The binder covered a patch of the biotin carboxyl carrier protein of acetyl-CoA carboxylase from Bacillota, where a strand with an accessible backbone ran between a cluster of methionines and a more polar loop. The binder, a 91-residue miniprotein, laid two helices across this surface. All structures and changes in binding described here were computed, and none was measured.

Target sequence: MKKYNITVNGSLYEVEVEELGGVESSAAPAAAAAPKAAPKAKSAAPKPSGQAGAVNAPMPGTILSVDVKAGDSVKAGDTLCILEAMKMENEIVAPVDATVKGVHVNKGDTVANGDLLITLE

Starting binder: SSSAEYRAMLRMFEARLAFLETNLAIYQRIVAKGKISKRLERKVERLLKNAKMFREMAREEMETPEMQEIYNKAKTVVRNLEALLKEIRSQ

Co-folded model of the target and the binder:
């Protein structure tokens, strides 16, 4: 019979001892809801400025080649990089005439859906 | 569950269809501006090959109304790419 009863830690009662009271997981309760999940699902925020263009991965895959460098001028339809997905090569092309502001991937990189590949300006 | 697996597959097919439709629209705009070249012809040929492969993948999964709709849209993309390629070659 414990004189400390309760509780109790996460319990109870009395006490004692259940001094696991430090375990009330004060951090854990906050962490219990912390899964990173929420951030990604909602982060589909659009690009705010309409002139600079982000070219994102349309699907998960592997970069087979990168055909441009920062500073290059490209015309609509020019290949920026090639992404392998579903065992098919997918040409990621410039949607408009633009200058390459930045290249954010290298040959051999694995990308997820929505990963930034190239920035156009 | 198998429903979750089906929804993941459906999302992959939808993303692929959207990619094909986007590239078709880009190439159609270039042709409409008269900027036709052998390089553009080869790009349209490669996209057509990819669209045909995708159409057959969608055909094999055509058990649900959602996949039937994707298959129908894939057929339309293939037809539009074939027409675009014919227009390019007539130059």
């Amino acid at each position: 019979m414990k004189k400390y009863n309760i509780t109790v830690n996460g319990s109870l009662y009395e006490v004692e001892v259940e001094e696991l009271g430090g375990v009330e997981s004060s951090a854990a309760p906050a962490a219990a809801a912390a899964p990173k999940a929420a951030p990604k699902a909602k982060s589909a925020a659009p690009k705010p400025s309409g002139q600079a263009g982000a070219v994102n991965a349309p699907m998960p895959g592997t970069i087979l080649s990168v055909d441009v460098k920062a500073g290059d001028s490209v015309k609509a339809g020019d290949t920026l990089c090639i992404l392998e997905a579903m065992k098919m090569e997918n040409e990621i092309v410039a949607p408009v005439d633009a200058t390459v502001k930045g290249v954010h991937v290298n040959k051999g990189d694995t990308v997820a859906n929505g990963d930034l590949l190239i920035t156009l300006e | 569950s198998s429903s979750a697996e089906y929804r993941a597959m459906l999302r992959m097919f939808e993303a692929r269809l959207a990619f094909l439709e986007t590239n078709l629209a880009i190439y159609q705009r270039i042709v409409a501006k008269g900027k036709i070249s052998k390089r553009l012809e080869r790009k349209v040929e490669r996209l057509l090959k990819n669209a045909k492969m995708f159409r057959e993948m969608a055909r094999e999964e055509m058990e649900t109304p959602e996949m039937q709709e994707i298959y129908n849209k894939a057929k339309t993309v293939v037809r539009n790419l074939e027409a675009l390629l014919k227009e390019i070659r007539s130059q």

Of the residues named below, those numbered up to 57 are the binder's, and the rest are the target's. On helix 1, Arg16 lay against Met59, Met86 and Met88, while Asn23 hydrogen-bonded to the backbone of Glu91. From helix 2, Lys43 and Arg46 formed salt bridges with that glutamate. Each variant was built on and compared with the reference, the best design so far, initially the starting binder.

## Positions 19 and 26

Alanine in place of Phe19, with lysine in place of Ile26, was predicted to be severely damaging. Phe19 had covered Pro58, Met59, Asn90 and Glu91, and Ile26 had rested on Pro95. The variant could not be placed reliably, perhaps because it lost a broad ring, brought charge to a nonpolar contact, or both.

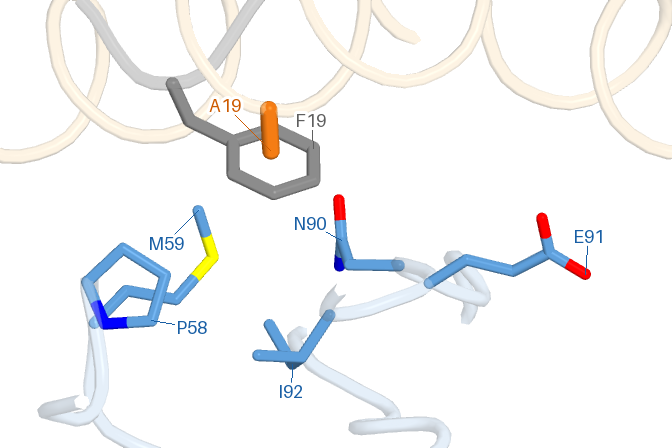
Alanine (orange, new) in place of Phe19 (gray, old), with target residues including Pro58, Met59 and Asn90 in blue. These views use one predicted model apiece and draw its polar contacts as dashes; the text follows the consensus of the predictions, so the two can differ.

## Positions 26 and 43

Tyrosine in place of Ile26 and alanine in place of Lys43 were together predicted to be very damaging. No dependable complex emerged. Alanine could not reproduce the lysine's salt bridge to Glu91 or its hydrogen bonds to Thr79 and the Gly77 backbone, and tyrosine may have crowded Pro95.

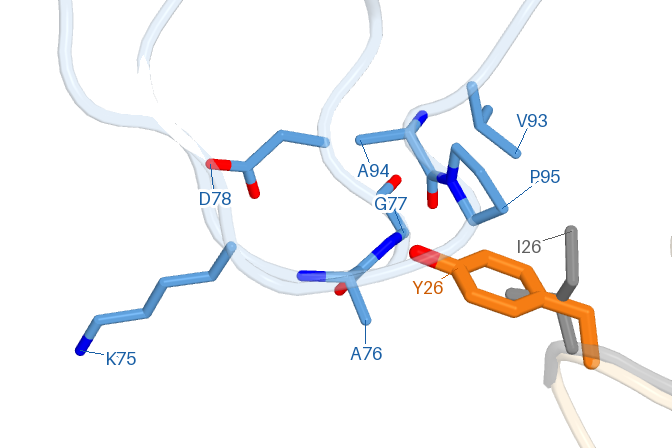
Tyrosine in place of Ile26, overlaid on the reference pose near target Val93 and Pro95.

## Positions 14 and 19

Arginine in place of Glu14, with histidine in place of Phe19, was predicted to be advantageous. Neither residue at 14 made a lasting target contact. Histidine kept a ring against Pro58, Met59 and Asn90 and added a hydrogen bond to the Glu91 backbone, a plausible but unisolated source of the gain. Both mutations entered the reference.

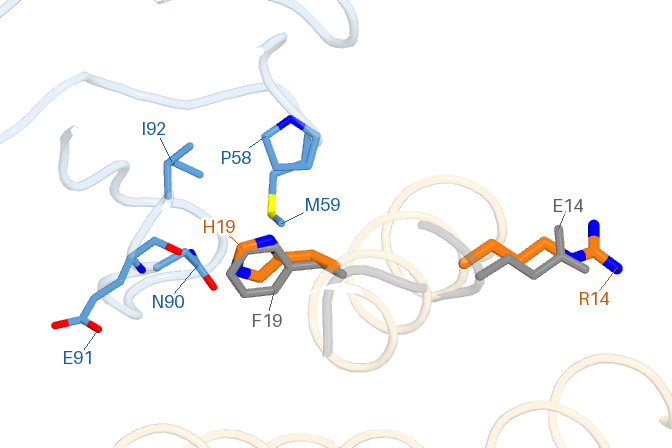
Histidine in place of Phe19 and arginine in place of Glu14, with target Met59, Asn90 and Glu91.

## Positions 15 and 39

The variant with valine in place of Ala15 and tyrosine in place of Arg39 was predicted to be damaging. Valine settled against Met59, which alanine had only grazed. On helix 2, however, tyrosine merely brushed the loop where arginine had paired with Asp78. The added packing evidently brought no net benefit.

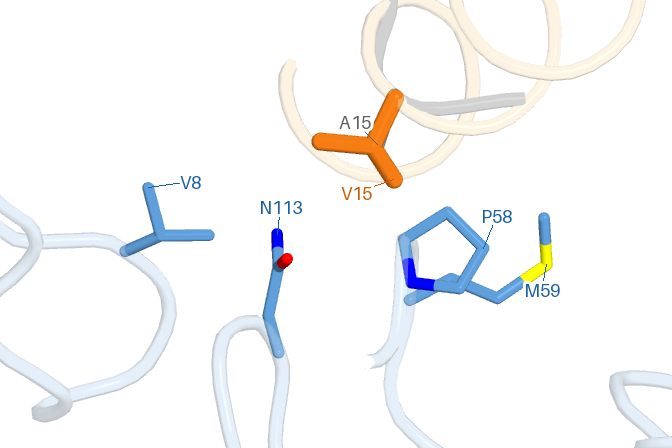
Valine in place of Ala15 near target Pro58 and Met59, with the old binder superposed.

## Positions 12 and 27

Tryptophan in place of Met12, alongside asparagine in place of Tyr27, was predicted to be highly damaging. Met12 had fitted against Pro60 and Met86, whereas Tyr27 had skimmed Gly77, Glu91 and Val93. A rigid indole may have fitted less well than flexible methionine, but no trustworthy pose was available to show it.

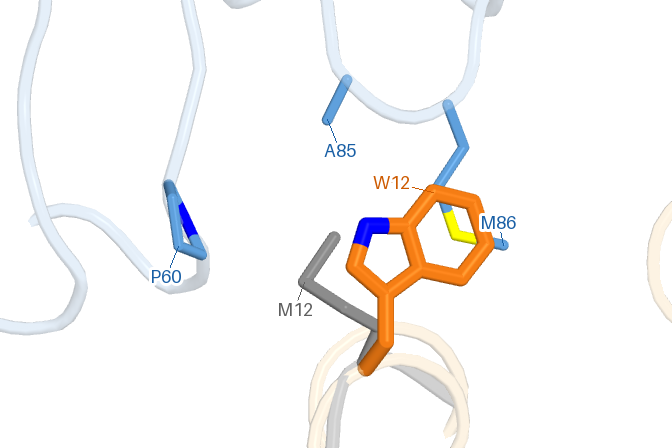
Tryptophan in place of Met12, overlaid on the reference pose beside target Pro60 and Met86.

## Positions 27 and 46

Pairing threonine in place of Tyr27 with histidine in place of Arg46 was predicted to be severely damaging. The binder's position became uncertain. Histidine, shorter and mostly neutral, was unlikely to preserve the salt bridge to Glu91, although losing the tyrosine ring may also have mattered.

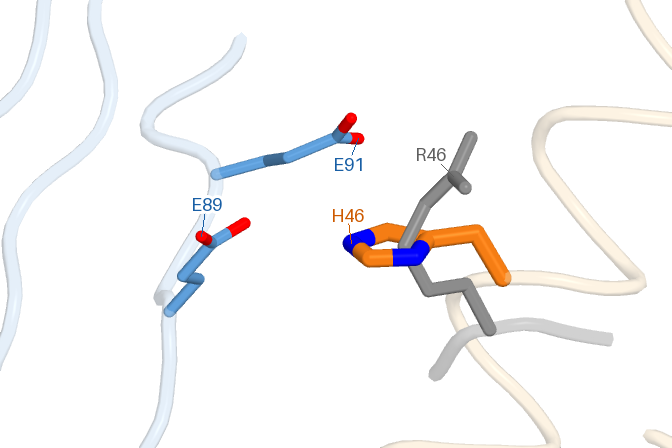
Histidine in place of Arg46, with target Glu89 and Glu91.

## Positions 26 and 53

Tryptophan in place of Ile26 and phenylalanine in place of Met53 were jointly predicted to be very damaging. Ile26 had contacted Val93 and Pro95, and Met53, on helix 2, had met Met88. Either aromatic group might have held the helices off the target, for no convincing arrangement was found.

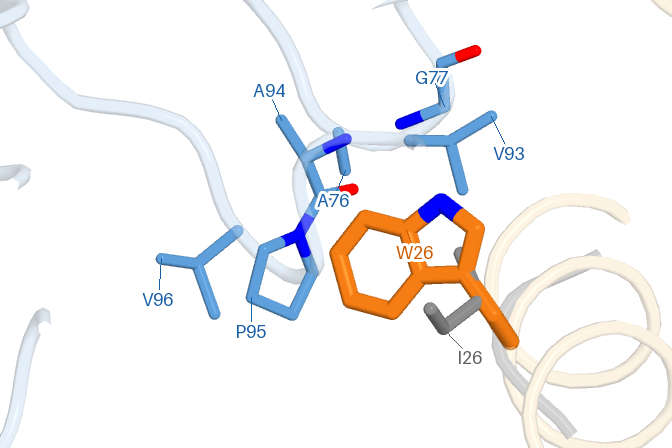
Tryptophan in place of Ile26, overlaid on the reference pose by target Val93 and Pro95.

## Positions 13 and 15

Histidine in place of Phe13, with glycine in place of Ala15, was predicted to be advantageous, and this variant became the reference. His13 lay against Met86, which phenylalanine had scarcely reached, while position 15 stayed at the fringe of Pro58 and Met59. The smaller ring may have nestled better against the methionine, but the mutations were not tested separately.

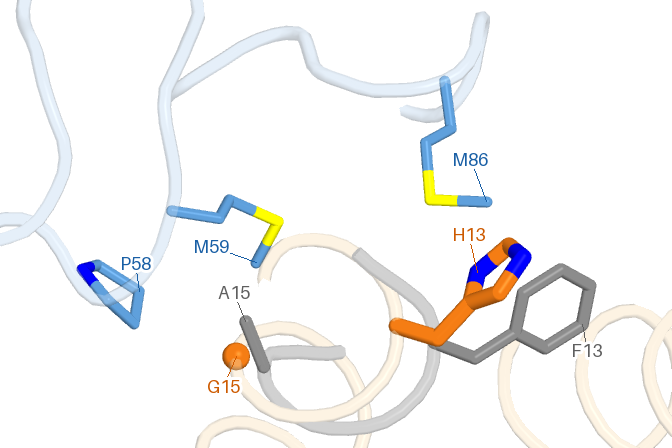
Glycine in place of Ala15 and histidine in place of Phe13, with target Pro58, Met59 and Met86.

## Positions 19 and 50

Leucine in place of His19 plus methionine in place of Asn50 was predicted to be highly damaging. Leucine retained Pro58 and Asn90 but exchanged Met59 for Ile92, and Met50 leaned on Asn90. The original side chains had hydrogen-bonded to the backbone at Glu91 and Glu89, respectively, so their nonpolar replacements may have left the strand's polar groups unsatisfied.

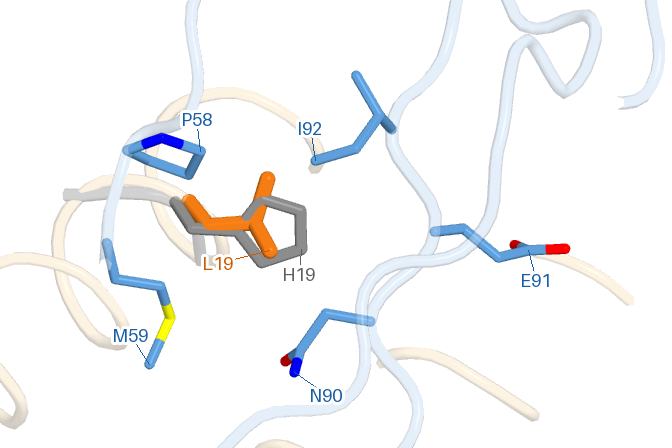
Leucine in place of His19, with target Pro58, Asn90 and Ile92.

## Position 43

Arginine in place of Lys43 was predicted to be severely damaging. Arginine kept the hydrogen bond to the Gly77 backbone but paired with Asp78, abandoning Thr79 and Glu91. Charge alone was apparently insufficient, and lysine's compact ammonium group probably fitted among these partners better than a broad guanidinium.

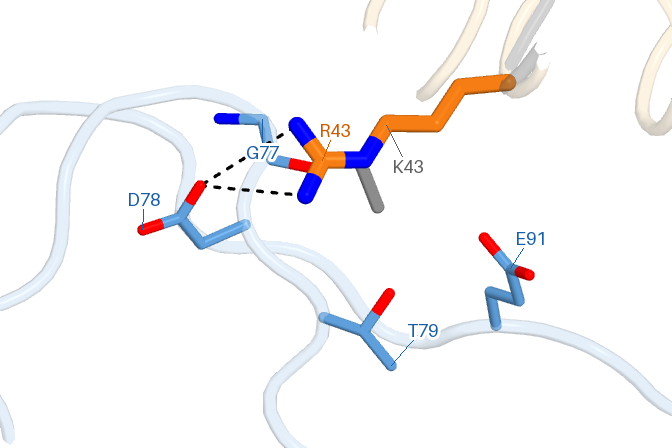
Arginine in place of Lys43 near target Asp78, Thr79 and Glu91, with the old binder superposed.

## Positions 16 and 30

Together, asparagine in place of Arg16 and phenylalanine in place of Ile30 were predicted to be damaging. Position 16 still touched Met59 and Met86, and position 30 still touched Ala76. Elsewhere, Phe54 and Met57 gained contact with Met86, but His19 lost its hydrogen bond and Ile26 left Val93. This suggested a shift in seating, attributable to either mutation.

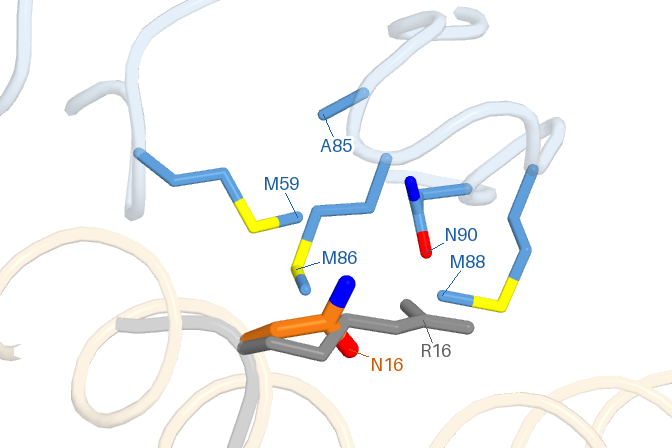
Asparagine in place of Arg16, with target Met59, Met86 and Met88.

## Positions 4 and 39

Glycine in place of Ala4, with lysine in place of Arg39, was predicted to be tolerated, making no appreciable difference, and the reference was retained. Position 4 had no stable target contact either way. Both the salt bridge from position 39 to Asp78 and the His19 hydrogen bond disappeared, suggesting that neither was essential.

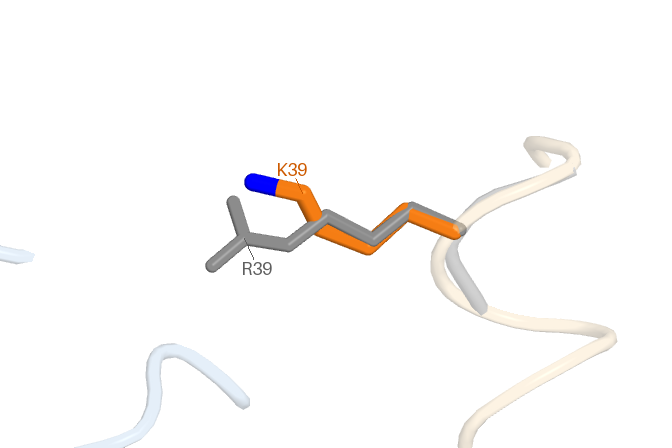
Lysine in place of Arg39, with the old binder superposed and no target residue near enough to draw.

## Positions 23 and 26

Methionine in place of Asn23, combined with tryptophan in place of Ile26, was predicted to be very damaging. The complex was poorly defined. Methionine lacked the amide that had bonded to the Glu91 backbone, and tryptophan again brought bulk to the position facing Val93 and Pro95; either could have been responsible.

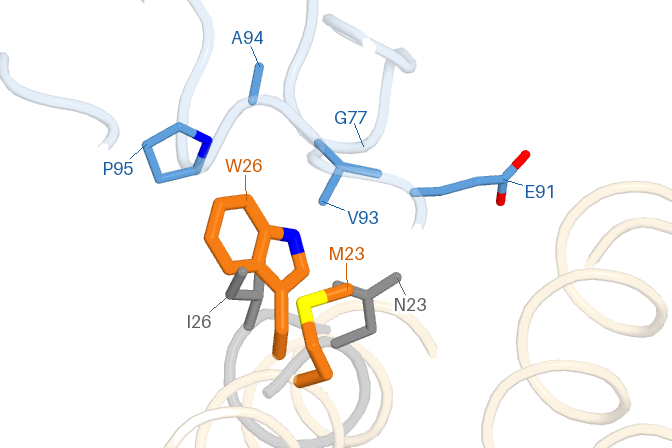
Tryptophan in place of Ile26 and methionine in place of Asn23, with target Glu91, Val93 and Pro95.

## Position 26

On its own, serine in place of Ile26 was predicted to be severely damaging. The binder had no reliable placement, probably because a small polar group could not cover Val93 and Pro95. The earlier variants with lysine, tyrosine or tryptophan here, although double mutants, were also consistent with a need for a medium-sized aliphatic residue.

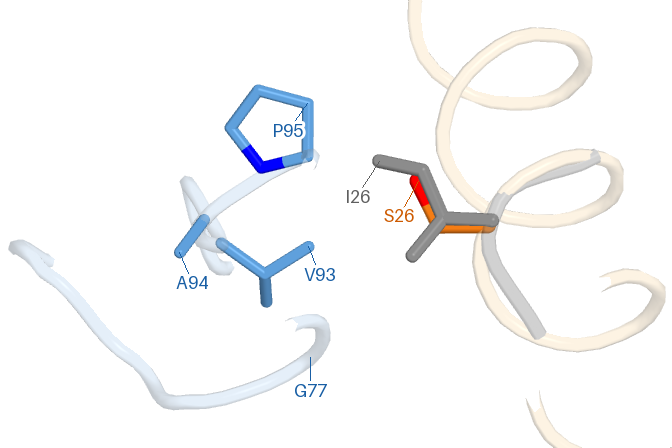
Serine in place of Ile26, overlaid on the reference pose near target Val93 and Pro95.

## Leucine at position 19

Leucine in place of His19, now alone, was predicted to be damaging. It again reached Ile92 while giving up Met59 and the bond to Glu91. The penalty was smaller than when methionine also replaced Asn50, implying that the mutation at 50 had added harm in that pair.

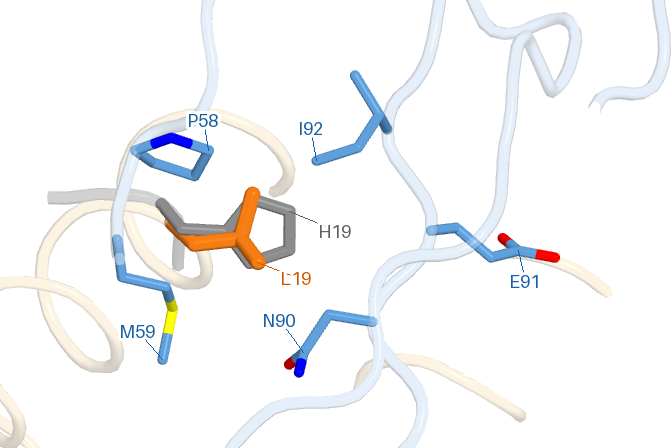
Leucine in place of His19, with target Met59, Glu91 and Ile92.

## Methionine at position 19

Methionine in place of His19 was predicted to be highly damaging. It held only Pro58 and Asn90, and new packing between Lys43 and Gly77 did not compensate. Like leucine, it lost Met59 and the hydrogen bond, but it did not gain Ile92, which may explain the larger penalty.

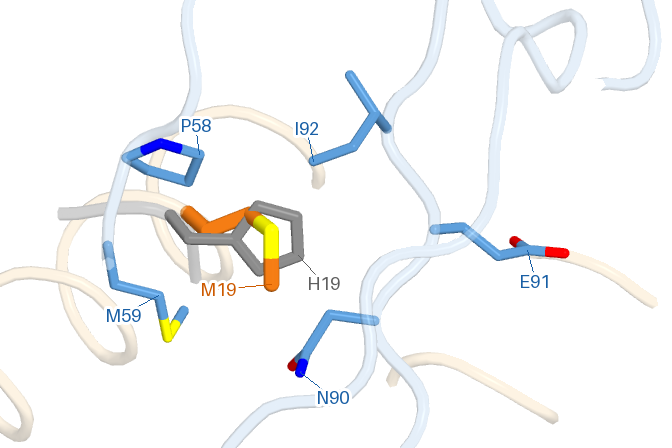
Methionine in place of His19, with target Pro58, Met59 and Asn90.

## Position 16

Methionine in place of Arg16 was predicted to be strongly advantageous and was carried forward. It kept Met59 and Met86 and added Met88 and Asn90, probably because a flexible, uncharged chain suited the methionine cluster. Phe54 and Met57 gained Met86, and His19 lost its hydrogen bond. Those shifts had also accompanied asparagine at 16, so Met16's own packing was the likelier explanation.

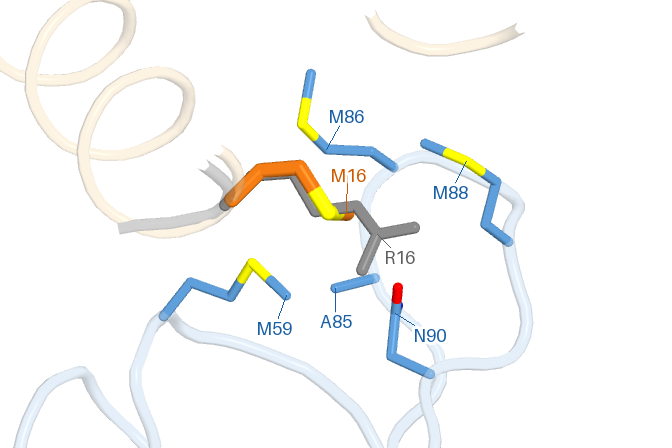
Methionine in place of Arg16 among target Met59, Met86, Met88 and Asn90, with the old binder superposed.

## What the predictions favored

The best design carried His13, Arg14, Gly15, Met16 and His19. It was predicted to be far better than the starting binder, with a confidently modelled interface.

Final binder: SSSAEYRAMLRMHRGMLAHLETNLAIYQRIVAKGKISKRLERKVERLLKNAKMFREMAREEMETPEMQEIYNKAKTVVRNLEALLKEIRSQ

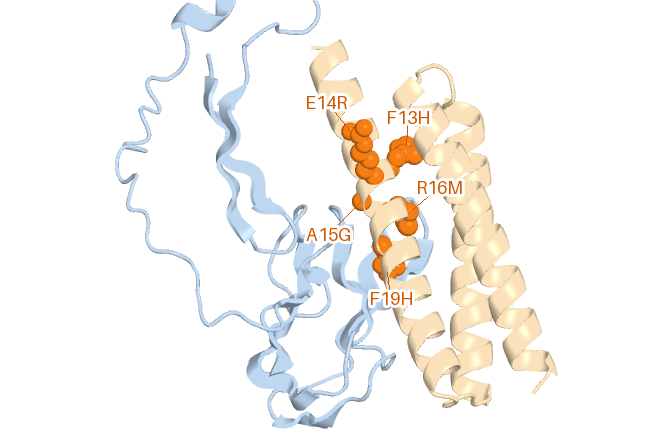
The final complex, with the target pale blue, the binder pale orange and the mutated side chains as orange spheres.

The predictions favored flexible, largely nonpolar cover for the target's methionine cluster, centered on binder Met16 and supported by Met12, His13, Met53, Phe54 and Met57. Along the strand, they favored amides at 23 and 50 for backbone hydrogen bonds, and histidine at 19, whose ring reached Met59 even when its hydrogen bond was absent. Target Glu91 was best served by lysine at 43 and arginine at 46, and Val93 and Pro95 by isoleucine at 26.

Single mutations argued against serine at 26, arginine at 43, and leucine or methionine at 19. Less directly, paired mutations cautioned against bulky aromatics at 12, 26 and 53, and against replacing Tyr27 or the polar side chains that engaged the strand.